# Fitting a minibinder to a Bacteroides DUF4304 protein

The surface covered by this minibinder, on a DUF4304 domain-containing protein from Bacteroides, consists of largely polar strands bordered by loops that carry aromatic side chains. The binder is a helical protein of 81 residues.

Target sequence: MENCSRYLLIMDSKEFKKRFGKIAKSYGFKSAYGGWYKENDECISLFWLQKSSYVNEFYLNLRAYIQGAFDRHYSINKEIMKSSFGHVIDQITGNSIFDLEDVTMSDEERTKRLEATFSDVIVPFTTQTLSKVGIIKMFEEKRIYLTPAVREELGIE

Starting binder: MSVFNKVLKAIYDAVEKAENAEDFQERMNEIKEKYGEDFGKDQWINIYELAKEAVLQILSDEEKIEEFLEVIEELMEEERQ

The two are predicted to dock like this:
Amino acid sequence: MENCSRYLLIMDSKEFKKRFGKIAKSYGFKSAYGGWYKENDECISLFWLQKSSYVNEFYLNLRAYIQGAFDRHYSINKEIMKSSFGHVIDQITGNSIFDLEDVTMSDEERTKRLEATFSDVIVPFTTQTLSKVGIIKMFEEKRIYLTPAVREELGIE
Amino acid sequence: MSVFNKVLKAIYDAVEKAENAEDFQERMNEIKEKYGEDFGKDQWINIYELAKEAVLQILSDEEKIEEFLEVIEELMEEERQ
Repeated sequence: MENCSRYLLIMDSKEFKKRFGKIAKSYGFKSAYGGWYKENDECISLFWLQKSSYVNEFYLNLRAYIQGAFDRHYSINKEIMKSSFGHVIDQITGNSIFDLEDVTMSDEERTKRLEATFSDVIVPFTTQTLSKVGIIKMFEEKRIYLTPAVREELGIE
Repeated sequence: MSVFNKVLKAIYDAVEKAENAEDFQERMNEIKEKYGEDFGKDQWINIYELAKEAVLQILSDEEKIEEFLEVIEELMEEERQ
């Protein structure tokens, strides 16, 4: 009676990822190759959770690909989803919601923060990076870095 | 701009501006010193893979490319230890 099931409140990485994916699905994202994406005729916008090899936490990777850039048509596959590359690249670090050892956050609180991460970070990023105009605007507002080659493909300085 | 994007920009600048492999290594070491605590080991390995892409994208001198890629490989090896 003294030992309750509190030790079971530490979130398992599989359960965390399952919950994360349920929220992603509710926002209309498709899943493939362990990640989530949306695409249209201009762009692919995607994200995936990278498990650290050294600590019990996830890194959130954000990517976008511009169709036609470098004379290539991009299709969702393992390489595209999990590559270190991309035409727009970002990684979210230092966010305690991805720290699986954080016992100060209740399961309900973590879910709430995950939903906020979608509405405040993931959805705005993916929505704006689904068009060339959106990507250019993010760059002009200094919200992302674009490599010289990508800027050339977009016709911008 | 995120810390990740700041590092990416700094790496592209280093590849573009470095005069030789020794200068490149010094610039990469400065980036690591400035941002080292912002990322873990596996993240730095990923960042160095992006640095290799920057070398291949920006440089055309085959000897310089080989030398800069070797610098990056040494940095990756140091990180794995």

The binder's first helix lies against the target's Ile89, Asp90, Gln91 and the loop around Tyr145. Its third helix covers the target's Gln50, Tyr59, Phe85 and the loop from Ser52 to Tyr54.

All structures and outcomes here are computed, with effects judged by scoring the interface rather than by experiment. Each step alters the running best, initially the starting binder, and its substitutions are kept only if the variant ranks higher.

## Step 1: Q43M/N46S/L50F

Q43M/N46S/L50F is expected to reduce affinity. In helix 3, Met43 still rests against the target's Tyr59 and Gln91 but loses the hydrogen bond to Gln91, while the shorter Ser46 gives up the bond to target Gln50. Phe50 reaches target Ile89, yet the added nonpolar contact apparently cannot make up for the polar losses.

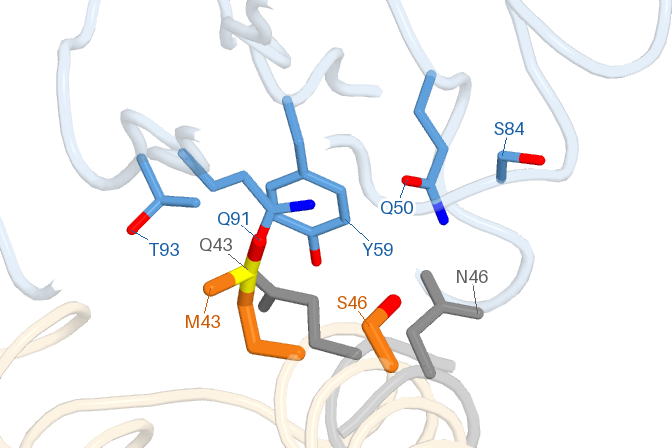
Q43M and N46S near the target's Gln50, Tyr59 and Gln91, with old side chains gray, new ones orange and target residues blue. Each close-up shows one of several predicted models, with close polar atoms joined by dashes; the discussion ignores those that don't recur across predictions.

## Step 2: F4L/Y12Q/D42N

With F4L/Y12Q/D42N, the design is far less likely to bind, by the model. No reliable pose emerges, so the new contacts are unknown. The original Asp42 hydrogen-bonds to the target's Ser52, Tyr59 and Ser53 backbone. Neutralizing it may matter, as may removing aromatic rings from helix 1.

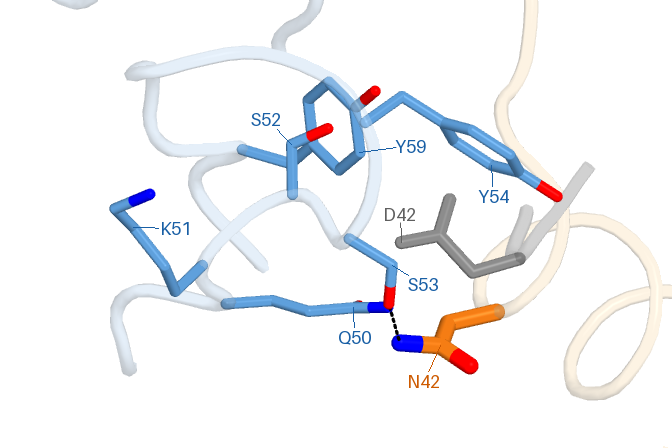
D42N beside the target's Ser52, Ser53, Tyr54 and Tyr59.

## Step 3: F4Y/Y12S/Q43L

F4Y/Y12S/Q43L comes out far behind in the prediction. Tyr4 keeps the partners of Phe4. Ser12 hydrogen-bonds to the target's Tyr145 but no longer reaches Thr147 or Pro148, and nonpolar Leu43 cannot bond to target Gln91. Lost coverage and lost polar pairing are both plausible causes.

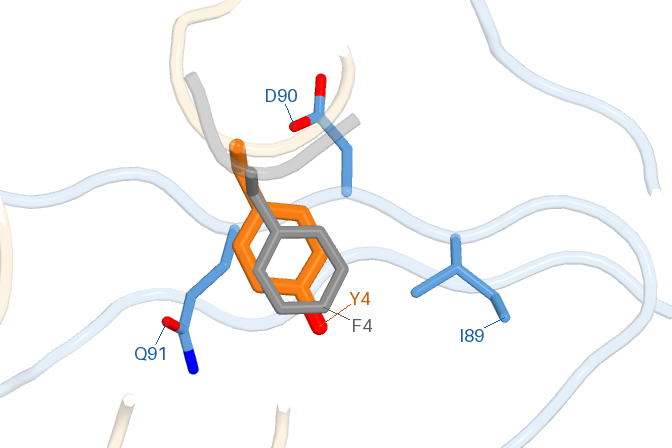
F4Y with target residues Ile89, Asp90 and Gln91.

## Step 4: Y12W/D38N/N46Q

Y12W/D38N/N46Q is predicted to boost binding, and all three substitutions enter the running best. Trp12 lays its broad ring against the target's Tyr145 and Thr147, though it leaves Pro148. Gln46, a methylene longer than asparagine, keeps the hydrogen bond to target Gln50 and also bonds to Gln91. Asn38, in helix 2, has no stable contact. Positions 12 and 46 thus seem the likelier contributors, but their effects cannot be separated.

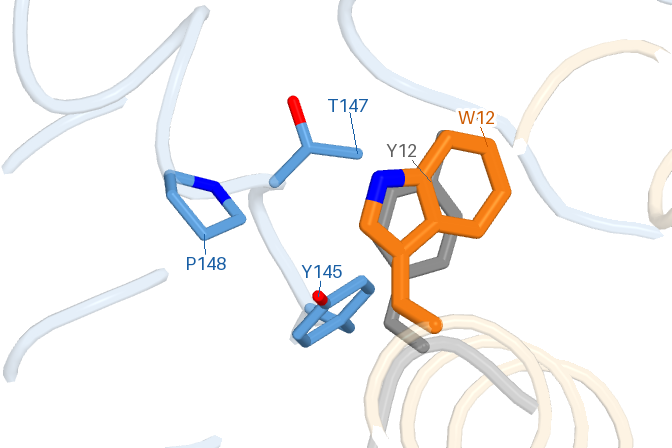
Y12W alongside the target's Tyr145, Thr147 and Pro148.

## Step 5: F4S/E53N

By the score, F4S/E53N is inferior to the new running best. Phe4 spans the target strand from Ile89 to Gln91, whereas little Ser4 meets only Gln91. Asn53 makes fuller contact with target Phe85 than Glu53 does, so the missing ring is the more likely cost.

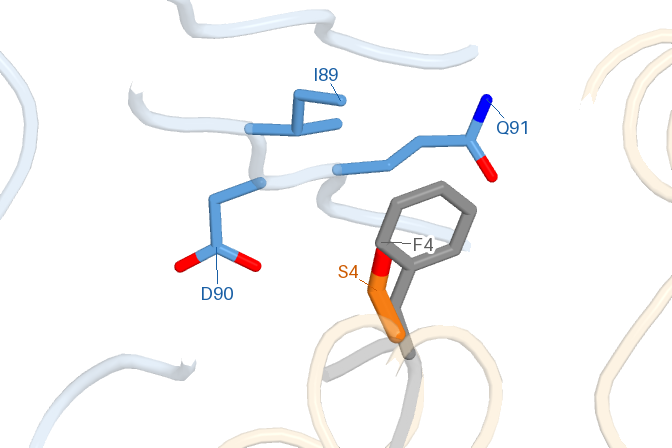
F4S at the target strand bearing Ile89, Asp90 and Gln91.

## Step 6: L8M/K41Y/D42T

L8M/K41Y/D42T is expected to reduce affinity sharply, and the variant cannot be placed with confidence. In the running best, Leu8 touches target Tyr145 and Lys41 lies against target Tyr54. Branched, neutral threonine is probably a poor stand-in for the carboxylate of the binder's Asp42, although no dependable contacts confirm this.

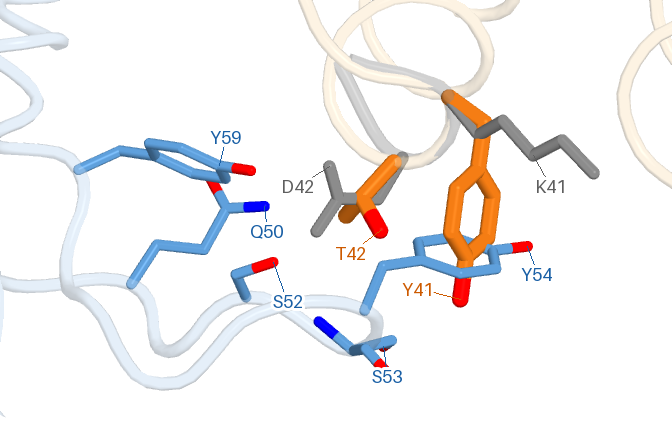
D42T and K41Y, with the variant overlaid on the earlier design's pose, near the target's Ser52, Tyr54 and Tyr59.

## Step 7: D42E/Q46V

The prediction puts D42E/Q46V far behind. Glu42 retains the charge and the bond to the target's Ser53 backbone, but loses the bonds to Ser52 and Tyr59, suggesting that this site is sensitive to side-chain length. Val46 also forfeits the bonds to target Gln50 and Gln91, and the binder's Lys41 parts from target Tyr54.

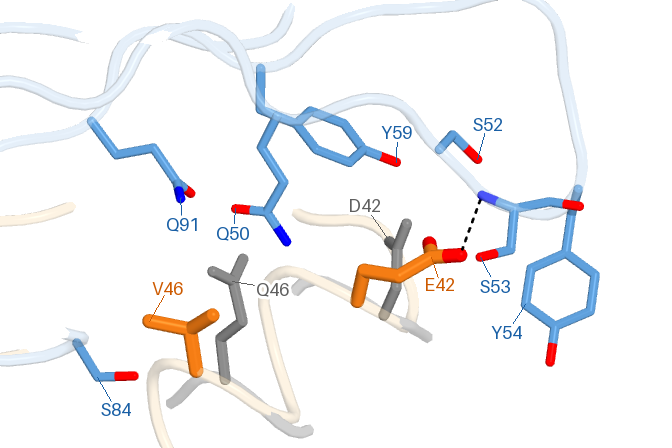
D42E and Q46V among the target's Gln50, Ser52, Ser53, Tyr59 and Gln91.

## Step 8: N5T/D42S/Q57M

N5T/D42S/Q57M is predicted to diminish binding greatly. The amide of Asn5 hydrogen-bonds to the target's Asp90 and to the backbones of Ile89 and Tyr145, bridging a strand and a loop. Thr5 makes none of these bonds. Ser42 keeps only a contact with target Tyr54, and Met57 leaves target Phe85. Disrupting polar networks on both helices probably explains the large drop.

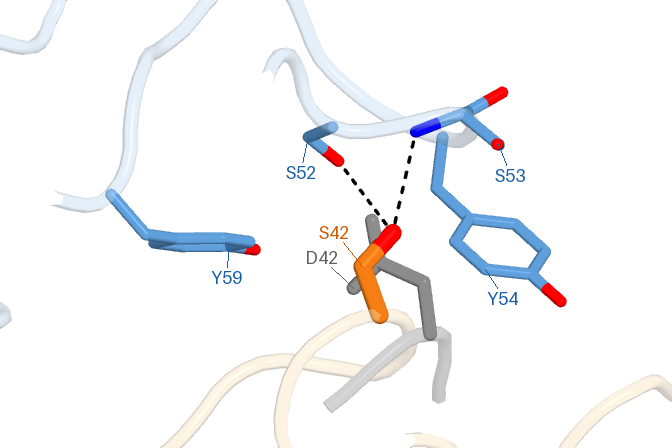
D42S next to target residues Ser52, Ser53, Tyr54 and Tyr59.

## Step 9: F4Q/E16F

F4Q/E16F makes the design less likely to bind, by the model. Like serine before it, Gln4 contacts the target's Gln91 but misses Ile89 and Asp90. Phe16 settles against target Pro148, which Glu16 only grazes, but a ring there does not seem to compensate for one removed at position 4.

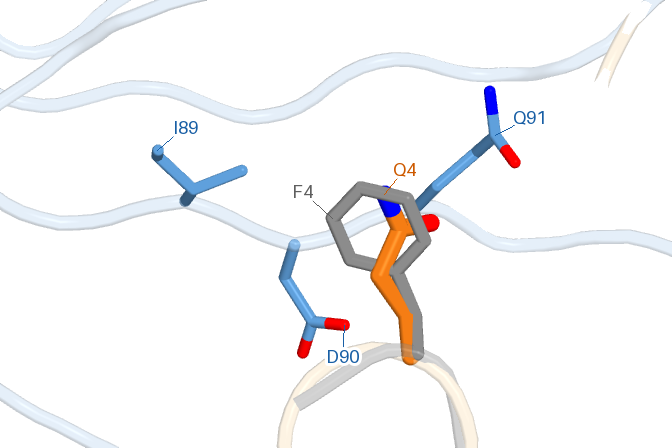
F4Q and the target's Ile89, Asp90 and Gln91.

## Step 10: S2E/L8E

S2E/L8E is far inferior by the score, and yields no trustworthy pose. Ser2 ordinarily hydrogen-bonds to target Asp90, which a glutamate might repel. Glu8 would put a charge where leucine meets target Tyr145, and shielding a charge from water is costly. Both explanations rest on the old contacts alone.

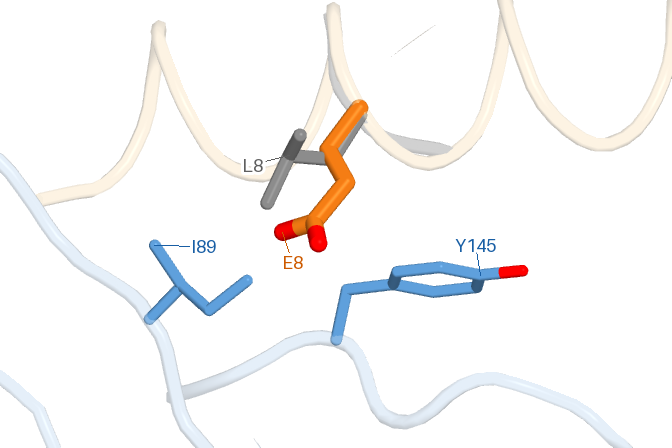
L8E near the target's Ile89 and Tyr145, with the variant superimposed on the earlier design's pose.

## Step 11: M1Q/F4I/Q46N

M1Q/F4I/Q46N comes out behind in the prediction. Gln1 touches the target's Lys142 but lacks Met1's backbone hydrogen bond to it and its contact with Tyr145. Ile4 meets only target Asp90, and returning to Asn46 removes the bond to target Gln91. Elsewhere, the binder's Asn5 loses its bond to target Asp90. A new bond from binder Glu49 to target Ser84 appears too little to offset these losses.

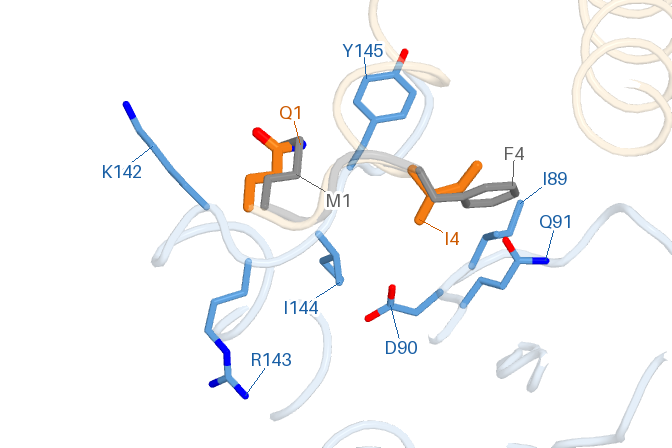
M1Q and F4I with the target's Ile89, Asp90, Gln91, Lys142 and Tyr145.

## Step 12: N5F/E16T/Q57E

For N5F/E16T/Q57E, a large reduction in affinity is expected. Phe5 still lies against the target's Ile144 and Tyr145, but its ring cannot supply asparagine's hydrogen bonds, which is probably the main loss. In addition, Thr16 has no lasting contact, Glu57 leaves target Phe85, and the binder's Asp42 fits less closely against target Ser52.

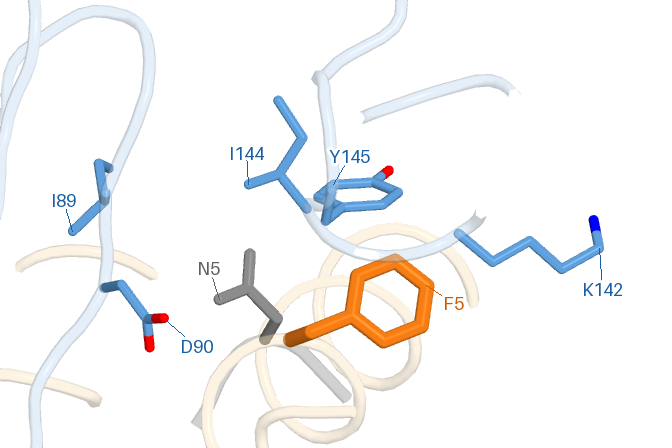
N5F amid target residues Ile89, Asp90, Ile144 and Tyr145.

## Step 13: N5K/K41M/E53Y

The model rates N5K/K41M/E53Y much less likely to bind and finds no convincing pose. A lysine side chain donates hydrogen bonds but cannot accept them, so it may fail to replace the amide of the binder's Asn5. The helix 3 substitutions, near target Tyr54 and Phe85, could also contribute.

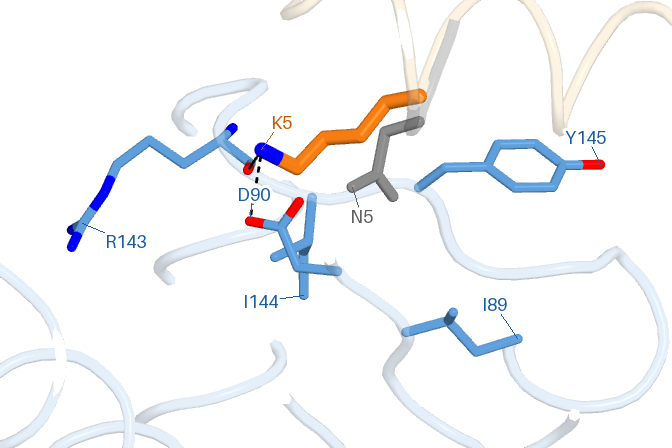
N5K close to the target's Ile89, Asp90, Arg143 and Tyr145.

## Step 14: F4Y/Q46L

F4Y/Q46L is predicted to diminish binding. Tyr4 again preserves the contacts of phenylalanine, whereas Leu46 trades hydrogen bonds with the target's Gln50 and Gln91 for a contact with Ser84. That points toward position 46, although a penalty for the tyrosine hydroxyl cannot be excluded.

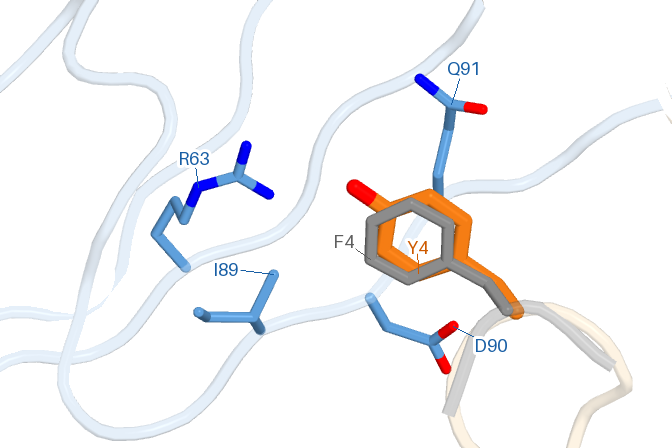
F4Y shown with the target's Arg63, Ile89, Asp90 and Gln91.

## Step 15: G40L/E63P

G40L/E63P is expected to enhance affinity, and both substitutions join the running best. Gly40, in the loop before helix 3, has no stable target contact, while Leu40 reaches the target's Val55 and Glu57. The binder's Ile45 and Glu49 also gain contacts with target Tyr54 and Phe85, respectively. The wider interface is a plausible cause. Pro63 does not engage the target, but might help by stiffening its own loop.

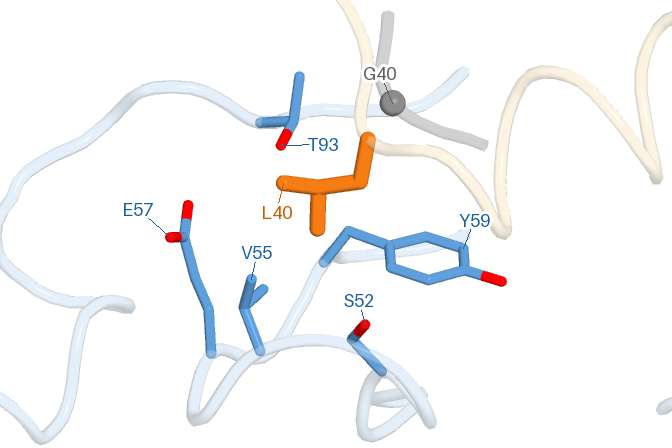
G40L beside target residues Val55, Glu57 and Tyr59.

## Step 16: N5Y/L40M

Against the updated running best, N5Y/L40M is far inferior by the score. Tyr5 touches the target's Ile144 and Tyr145 without asparagine's hydrogen bonds. The binder's Met1 and Leu8 lose contacts too, as if the bulky ring displaced helix 1. Met40 shifts from target Val55 and Glu57 to Tyr54. Binder Asp42 regains a bond to target Tyr59 that the running best lacks, apparently without repairing the damage.

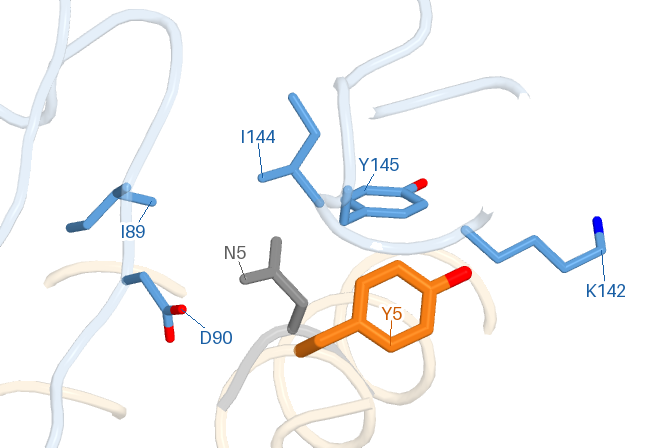
N5Y with the target's Ile89, Asp90, Lys142, Ile144 and Tyr145.

## Step 17: M1A/Q46Y/L50I

M1A/Q46Y/L50I falls far behind in the prediction. Ala1 only brushes the target loop that Met1 engages. Tyr46 hydrogen-bonds to target Arg63 in place of Gln50 and Gln91, while Ile50 stays on target Phe85. The binder's Leu40, Asp42 and Gln43 also lose interactions, suggesting a poorer fit around the start of helix 3.

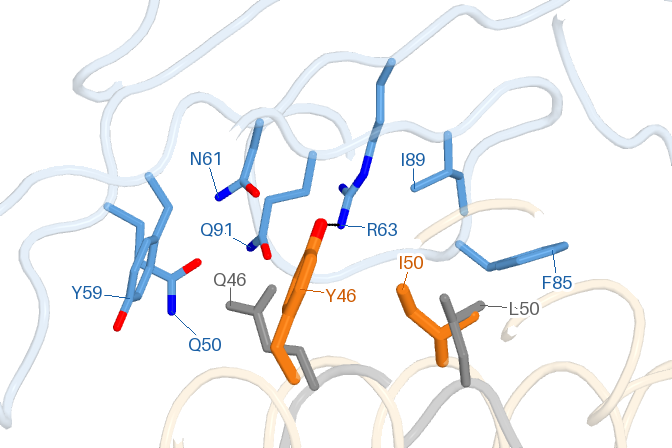
Q46Y and L50I near the target's Gln50, Arg63, Phe85 and Gln91.

## The final design

The best design overall comes from step 15 and carries Y12W/D38N/G40L/N46Q/E63P. It is superior to the starting binder by the score, and its interface is predicted with confidence.

Final sequence: MSVFNKVLKAIWDAVEKAENAEDFQERMNEIKEKYGENFLKDQWIQIYELAKEAVLQILSDEPKIEEFLEVIEELMEEERQ

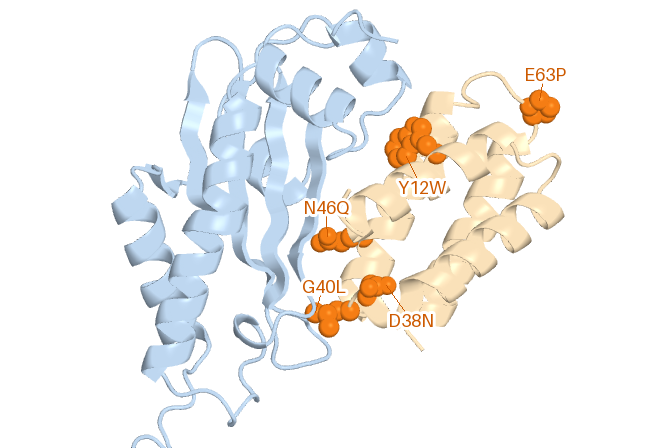
The whole final complex, with the target pale blue, the binder pale orange and side chains that differ from the start as orange spheres.

## What this target wants from a binder

The predictions favor short polar anchors at binder positions 5 and 42. Asn5 links the target's Ile89, Asp90 and Tyr145, and Asp42 engages the target loop at Ser52 and Ser53. Every variant replacing either falls far behind, even with the conservative D42N or D42E. Each also carries other substitutions, so the evidence lies in the repeated pattern. Glutamines at binder positions 43 and 46 appear to suit the polar strands, where they hydrogen-bond with the target's Gln50, Gln91 and Thr93.

Around these bonds, the predictions favor substantial nonpolar side chains on the binder: Phe4 across the target strand from Ile89 to Gln91, Met1, Leu8 and Trp12 around target Tyr145, Leu40 against target Val55, and Leu50 on target Phe85.

They argue against giving up the ring at binder position 4, shrinking position 12, or introducing acids at positions 2 and 8 together. Above all, they disfavor exchanging a hydrogen-bonded side chain for a hydrophobic one. Extra bulk looks most useful where it covers more of the target while leaving the polar anchors in place.